# Fitting a nanobody to At5g57860

The plant protein At5g57860 poses a mixed chemical problem: the site's strands display positive charges beside aromatic rings and small polar groups, with loops and a helix around them. A nanobody must cover the greasy parts without leaving buried charges unpaired. All structures and outcomes here are computed, so every verdict on binding is a prediction from a model and has not been measured.

Target sequence: MAMYIRVKRMKTTYFIQCDPTETVLDVKQKLFALIEQPVNNQRLVLMSTEEVLEDSKSLADQKVENDAVVALTLKKDDNEFEDVNIAQPTDFSLS

Starting nanobody: QVKLEESGGGLVQAGGSLRLSCAASGRTLSDYSVGWFRQTPGKERELVAAIDPDGSWIHYADSVKGRFTISRDNAKSTVYLQMNSLKPEDTAVYYCAADQWDSLITYWGPGTQVTVSS

This is the structural model for those sequences.
């Protein structure tokens, strides 16, 4: 069954076509092809659970559903990952 | 709340062209990533093309590369999908979706029908 997820980093949302049976590693390989960041530099966080997704587990096993929001953080120069920072802009808090 | 509305759909012969528009009502799209999706009856909605807020990152599905072009005009709060060399398999309802980079909320339009006859 085809699905997509919304991978968010900085000012960009990457809409990634995938399948529930794919692993998180498969998703990271797709991201590598798009943004040229090696898999080892990528960390994916499922925003609904705030849990870091594990490479060897499938999307379905980790409760990643269609239209899910996944934060992408990259490894920094100090070998630590970026912080996740998803919030509404303060000047335009519209319902 | 952002309200989106697609336009530009219709009936076209194979090989023809259409330009779809996705316009935001009362709000700008300048902070939004926008994706075009399409769906045929009985099938899942599929991603067609996507563009980030300033247009610097663009992605196309393999099935439309070289034929479709996504673009945006932030002054008009509108995103376009230029569809050239249309094929019958492009027949679908086309939806735009707007997604703010720092939000969990995605806004969808109601869709516009594109029908490509052989």
């Amino acid at each position: 069954m085809a699905m997509y997820i919304r991978v968010k980093r900085m000012k960009t949302t990457y809409f990634i076509q995938c399948d529930p049976t794919e692993t998180v590693l498969d998703v990271k390989q797709k991201l590598f092809a798009l943004i040229e960041q090696p898999v080892n530099n990528q960390r994916l966080v499922l925003m609904s659970t705030e849990e870091v997704l594990e490479d060897s587990k499938s999307l379905a096993d980790q409760k990643v559903e269609n239209d899910a929001v996944v934060a992408l953080t990259l490894k920094k120069d100090d070998n630590e990952f970026e912080d996740v920072n998803i919030a509404q802009p303060t000047d335009f808090s519209l319902s | 709340q952002v309200k989106l509305e697609e336009s530009g759909g219709g009936l076209v012969q194979a090989g023809g062209s259409l330009r779809l528009s996705c316009a935001a009502s009362g709000r700008t799209l300048s902070d939004y990533s926008v994706g075009w999706f399409r769906q045929t009856p009985g099938k899942e909605r599929e991603l067609v093309a996507a563009i980030d807020p300033d247009g610097s990152w663009i992605h196309y599905a393999d099935s439309v590369k070289g034929r479709f072009t996504i673009s945006r005009d932030n002054a008009k709060s509108t995103v376009y999908l230029q569809m050239n060399s249309l094929k019958p398999e492009d027949t679908a309802v086309y939806y735009c979706a707007a997604d703010q980079w720092d939000s969990l909320i995605t806004y969808w339009g109601p869709g516009t029908q594109v029908t490509v006859s052989s």

Numbering is sequential along each chain, not by an antibody scheme. Each trial changes the nanobody's parent sequence, the best design so far, and is compared with it.

## CDR3 and its neighbors

Problem 1. G35 grazes target F15, S103 makes a backbone hydrogen bond to target K8, and L104 bonds through backbone to target R6 while lying against M47 and V69. Is predicted binding stronger or weaker with G35R, S103N and L104V?

Solution. Neither; it is about equal, and the parent stays. R35 gains a salt bridge to target D67, a hydrogen bond to Y4 and packing on R6 and F15, but brings like charge near R6. N103 keeps its bond, V104 retains only V69, and binder S33 and F37 lose contacts. Gains and losses may cancel.

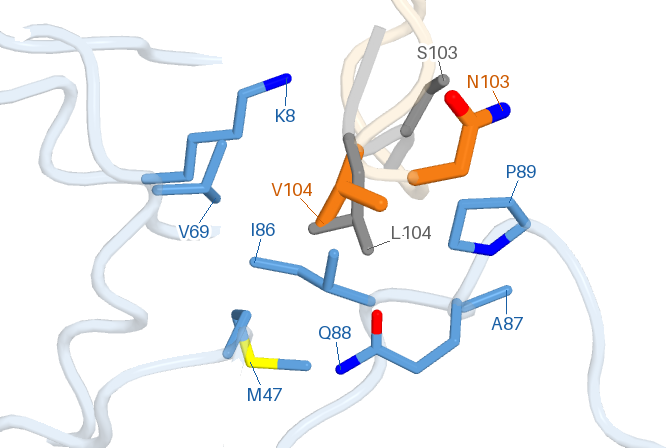
L104V and S103N near target K8, M47 and V69, with old side chains gray, new ones orange and target residues blue. Only one of the repeated predictions is pictured each time, with dashes for its possible hydrogen bonds; only those that persist from model to model count as bonds in the text.

Problem 2. D52 hydrogen-bonds to and rests against target T12, while S103 bonds to target K8. Would D52Y with S103L disrupt modeled binding?

Solution. No, it looks undisturbed, and the parent stays. The variant has no reliable pose, however, so this is weak evidence that either bulky residue fits.

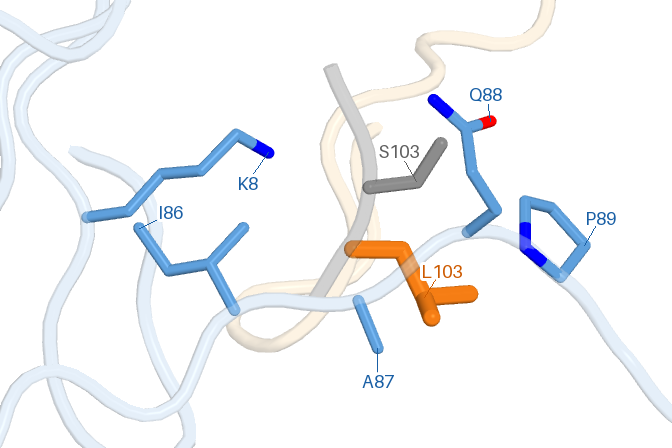
S103L near target K8 and I86 through P89.

Problem 3. S103 meets target K8 through a backbone bond. If S103E were made alone, would predicted binding suffer?

Solution. No, it would hold steady, so the parent stays. E103 keeps that bond and forms no salt bridge. A backbone contact is probably fairly indifferent to the side chain.

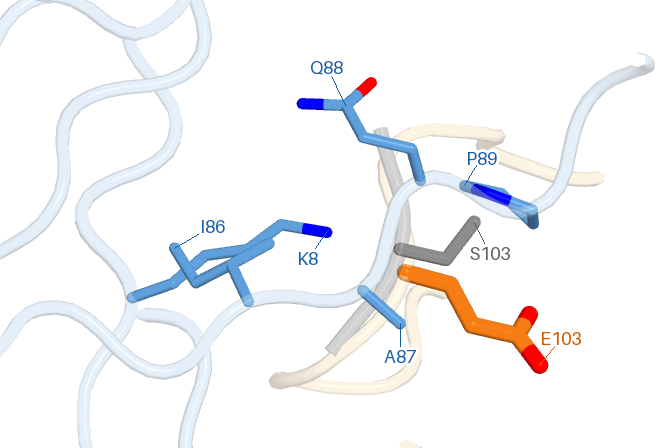
S103E near target K8 and I86 through P89.

Problem 4. G35 grazes target F15, P53 leans on target K11, and S103 bonds to target K8. Where does G35K with P53V and S103D land in predicted binding, relative to the parent?

Solution. Below it, and the changes are dropped. With no dependable pose, the contacts cannot single out a cause.

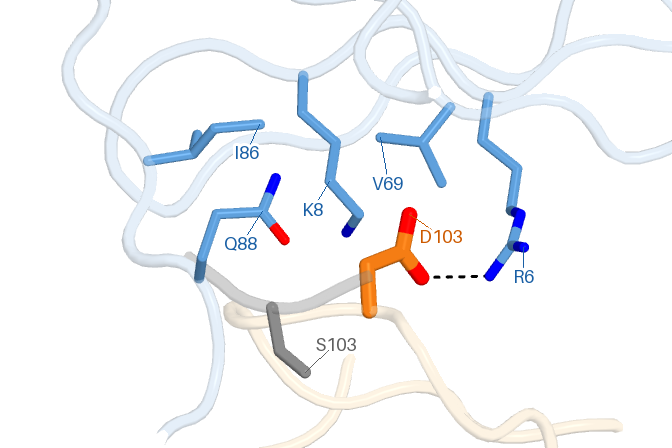
S103D near target R6, K8 and V69.

## The helix and the hydrophobic patch

Problem 5. H59 in CDR2 only brushes target F15 and L34. Does H59D make predicted binding stronger or weaker?

Solution. Stronger, and H59D joins the parent sequence. D59 packs against the target's helix at L34. That contact hardly explains a preference for aspartate, though the shorter side chain may fit more easily.

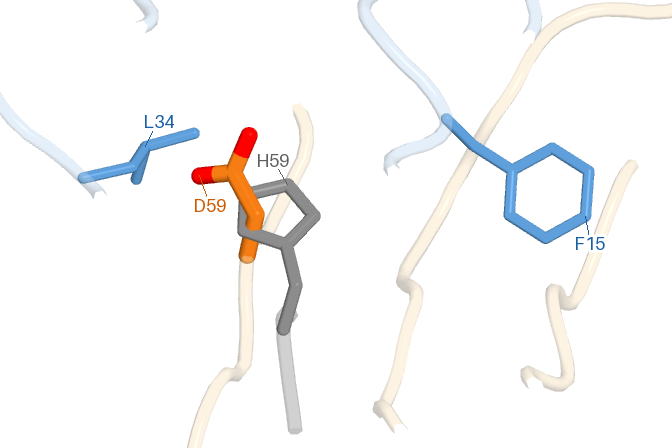
H59D beside target F15 and L34.

Problem 6. D102 shares a backbone hydrogen bond with target A87. L104 bonds to target R6 and touches V69 and P89. Would D102N with L104F disrupt modeled binding?

Solution. No, the pair enhances it and is carried forward. F104 keeps the R6 bond and covers target M47, V69 and Q88. N102 loses its bond, and binder W101 loses touch with target R9 and N85. The ring plausibly fills the greasy patch better, but neither change is isolated.

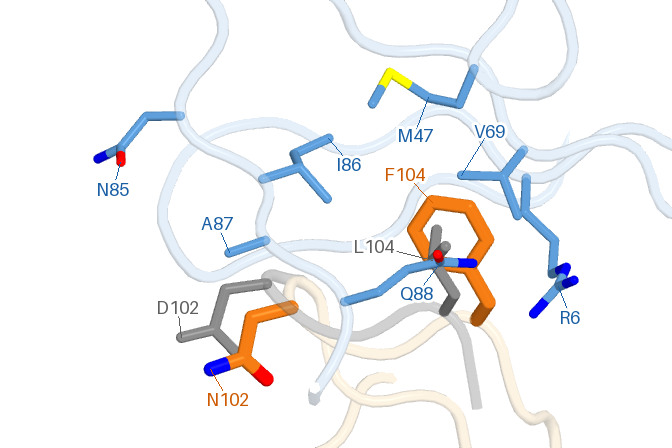
L104F and D102N near target R6, M47, V69 and A87.

Problem 7. W57 lies against target Y14 and L34 and hydrogen-bonds to the L34 backbone. F104 bonds to target R6 and covers M47, V69 and Q88. With W57Y and F104L, would predicted binding suffer?

Solution. Yes, it would, and both are dropped. Y57 keeps the packing but loses the bond. L104 touches target M47, V69, I86, P89 and F92 but loses R6, and binder W101 loses a bond to target M10. The missing hydrogen bonds may outweigh the added packing.

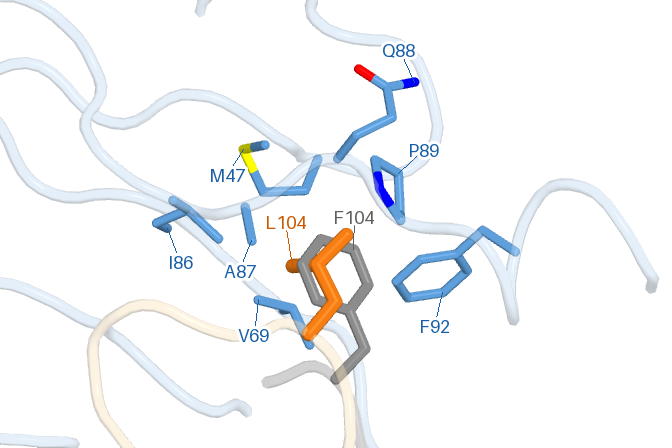
F104L among target M47, V69, I86, P89 and F92.

Problem 8. I105 makes only glancing contact with target R6. Where does I105Q land against the parent in predicted binding?

Solution. Below it, so I105 stays. Q105 also just grazes R6, leaving the drop unexplained by contacts.

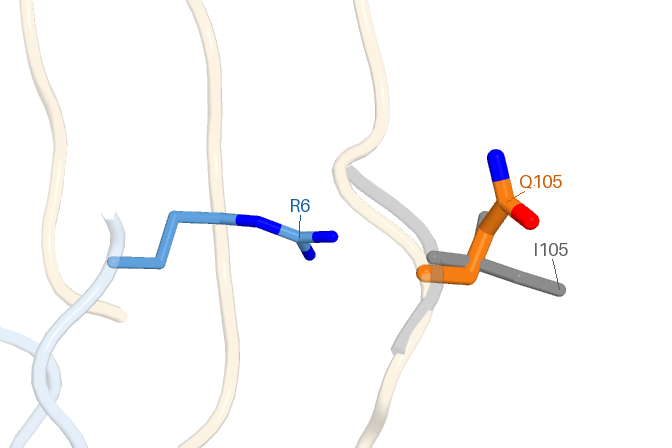
I105Q beside target R6.

## The strand face and its edges

Problem 9. In the current parent, A50 only brushes target F15, and D52 target T12. Is predicted binding stronger or weaker with A50K and D52Y?

Solution. Much weaker, with no reliable pose, and both are dropped. D52Y did no evident harm in trial 2, so suspicion falls on K50, which may force a long, charged side chain against F15. The parent differs, so this remains an inference.

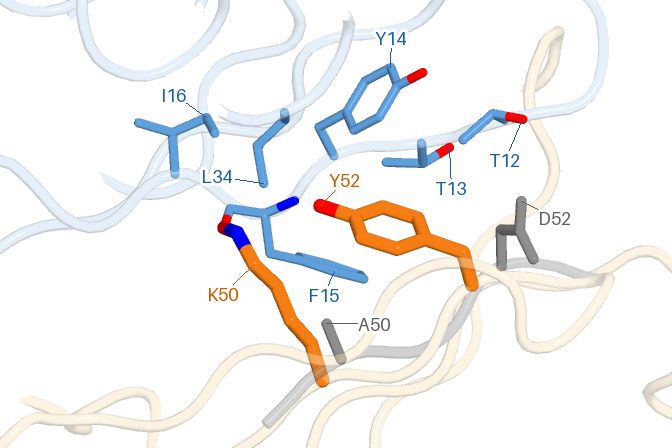
D52Y and A50K near target T12, Y14 and F15.

Problem 10. W57 contacts target Y14 and L34, with a bond to the L34 backbone, and S103 bonds to target K8. Would W57Y with S103A disrupt modeled binding?

Solution. Yes, it is weakened, and the parent stays. A103 keeps its bond, while Y57 again packs without one. That loss may carry a cost, although S103A could contribute.

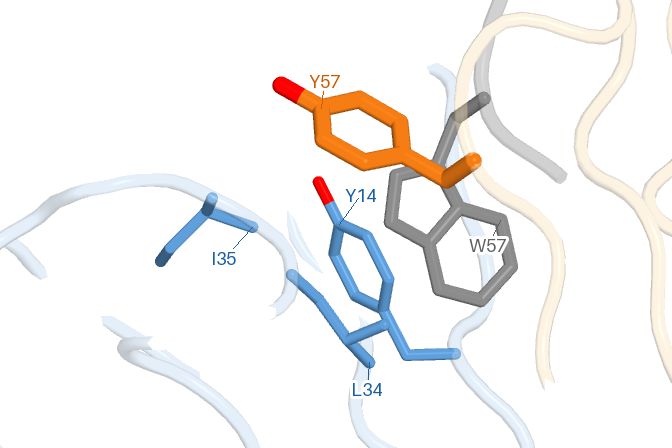
W57Y beside target Y14, L34 and I35.

Problem 11. D99 forms salt bridges with target R6 and K8, hydrogen-bonds to T13, and touches T13 and F15. F104 bonds to target R6 and covers M47, V69 and Q88. If D99N and F104D were made, would predicted binding suffer?

Solution. Yes, severely; no trustworthy pose emerges, and both are dropped. Neutralizing D99 removes the basic pair's counter-charge, while D104 would put a charge on a greasy patch. Either could be responsible.

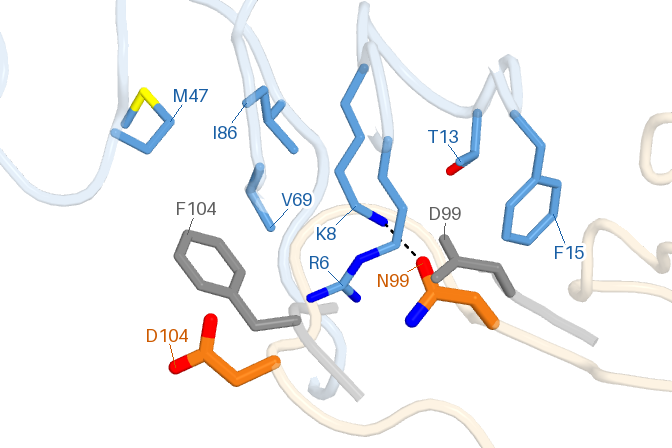
D99N and F104D near target R6, K8, M47 and V69.

Problem 12. W101 spreads over target M10, K11, T12 and I86 and bonds to the M10 backbone. S103 bonds to target K8. Where does W101K with S103L land in predicted binding?

Solution. Far below the parent, which stays. There is no dependable pose. S103L appeared in the neutral trial 2, so W101K is the likelier cause, trading a broad ring for positive charge near target K11.

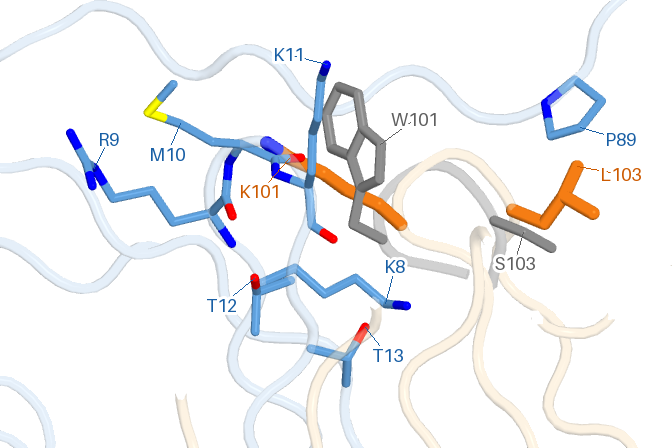
W101K and S103L, laid onto the earlier design's pose, near target K8, M10 and K11.

## CDR2 and CDR3 across the site

Problem 13. W57 holds target Y14 and L34, including the L34 backbone bond. S103 bonds to target K8, and T106 to target R6. Do W57Y, S103T and T106I make predicted binding stronger or weaker?

Solution. Stronger, and all three enter the parent sequence. Y57 again packs without its bond, T103 keeps K8, and I106 trades its bond for packing on target R6 and F15. Binder D52 gains contact with target T12, and W101 with target R9 and N85. Since W57Y accompanied earlier declines, the other changes may compensate, perhaps through isoleucine's nonpolar surface.

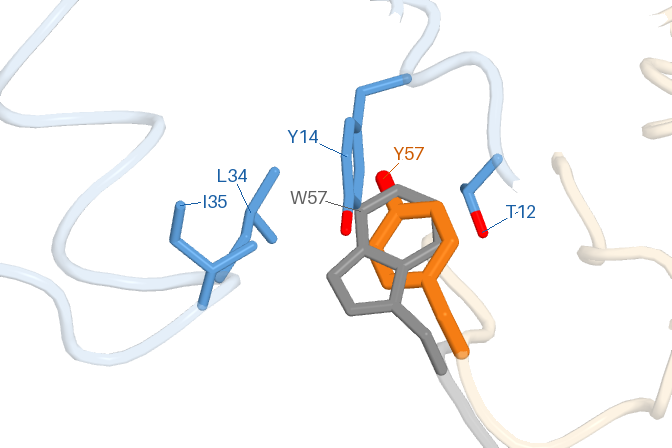
W57Y near target T12, Y14 and L34.

Problem 14. P53 rests against target K11. Would P53D disrupt modeled binding?

Solution. Yes, it is weakened, so P53 stays. D53 scarcely reaches K11 despite the opposite charge, and binder W101 loses contacts with target R9, M10 and T12. Proline may supply both packing and loop shape.

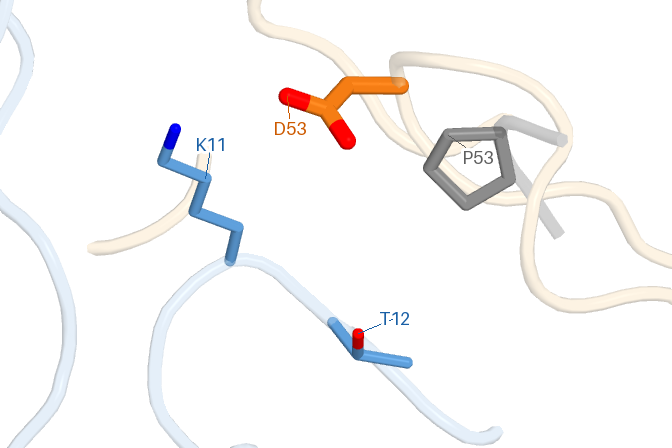
P53D beside target K11 and T12.

Problem 15. Q100 and T103 make backbone bonds to target K8. F104 bonds to target R6 and covers M47, V69 and I86. With Q100L, T103S and F104L, would predicted binding suffer?

Solution. No, it would hold steady, and the parent stays. These backbone bonds survive, and L104 also reaches target Q88 and P89. Binder A50 gains packing on target F15, and D52 a bond to target T12. Leucine can apparently serve this patch too.

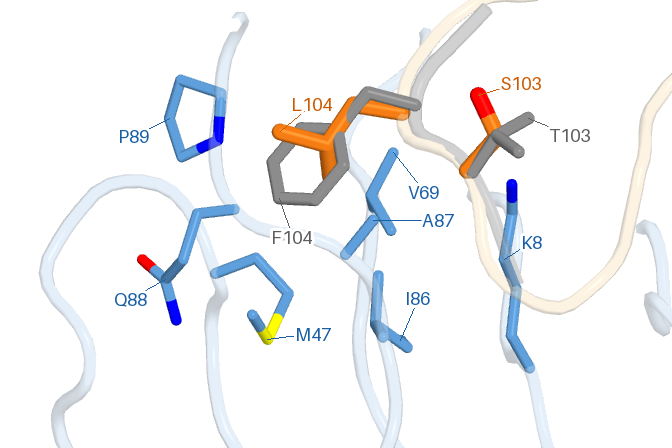
F104L and T103S near target K8, M47, V69 and I86.

Problem 16. G35 grazes target F15, and I105 skims target R6, P89 and D91. Where does G35K with I105M land against the parent in predicted binding?

Solution. Far below it, without a reliable pose, and both are dropped. Both G35K variants fare poorly, yet G35R was tolerated, so size and charge alone are no explanation. Lysine may fail to make arginine's compensating bonds, but it is never tested alone.

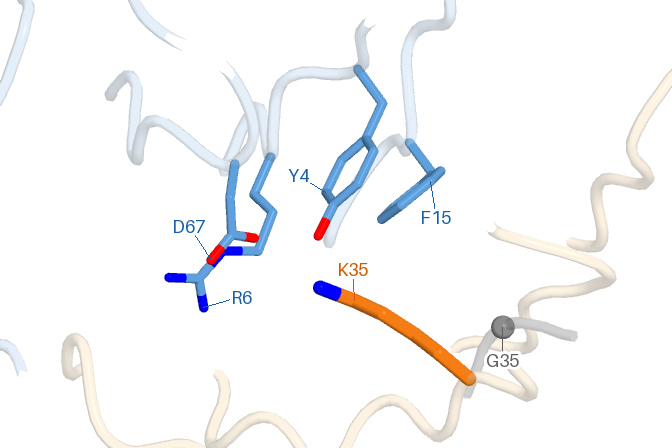
G35K near target Y4, R6, F15 and D67.

Problem 17. D52 rests on target T12, and I105 skims target R6, P89 and D91. Is predicted binding stronger or weaker with D52N and I105Q?

Solution. Stronger, and both are kept. N52 adds a hydrogen bond to T12, while Q105 only grazes target R6 and K8. Binder A50 gains packing on target F15, though W101 loses contacts with target R9, M10 and T12. I105Q alone hurt an earlier parent, which points tentatively to N52, whose amide can both donate and accept hydrogen bonds.

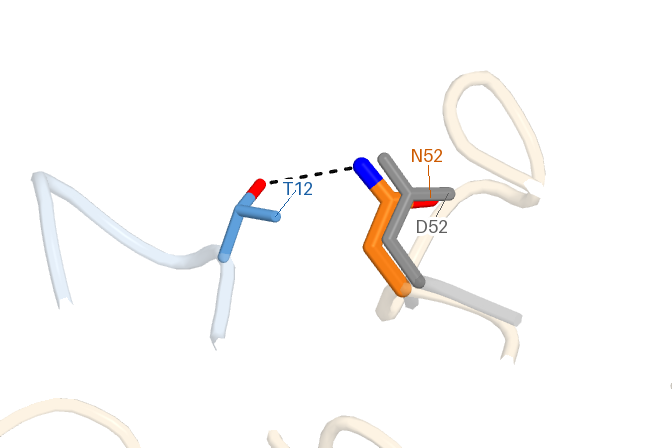
D52N beside target T12.

## The whole interface

The best design carries D52N, W57Y, H59D, D102N, S103T, L104F, I105Q and T106I. Its predicted binding is far better than the starting nanobody's, and its modeled interface is moderately confident.

Final nanobody: QVKLEESGGGLVQAGGSLRLSCAASGRTLSDYSVGWFRQTPGKERELVAAINPDGSYIDYADSVKGRFTISRDNAKSTVYLQMNSLKPEDTAVYYCAADQWNTFQIYWGPGTQVTVSS

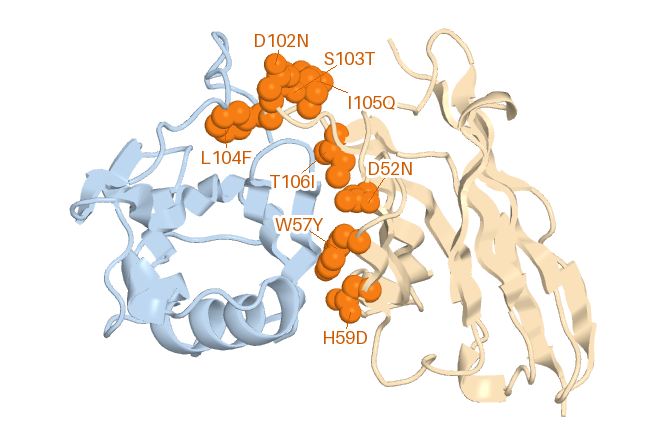
The final complex, with the target pale blue, the binder pale orange and changed side chains as orange spheres.

The predictions favor an acid at binder 99 facing target R6 and K8, flanked by nonpolar cover: tryptophan at 101 on target M10 and K11, phenylalanine or leucine at 104 on target M47 and V69, and an aromatic at 57 on target Y14 and L34. Binder F37, L47 and a small A50 cover target F15. Positions 100 and 103 bond through backbone and appear more permissive.

They also favor proline at 53, aspartate at 59 and, less certainly, asparagine at 52 and isoleucine at 106. They argue against aspartate at 53 and, from combined changes only, against lysine at 35, 50 or 101, charge at 104, and neutralizing D99.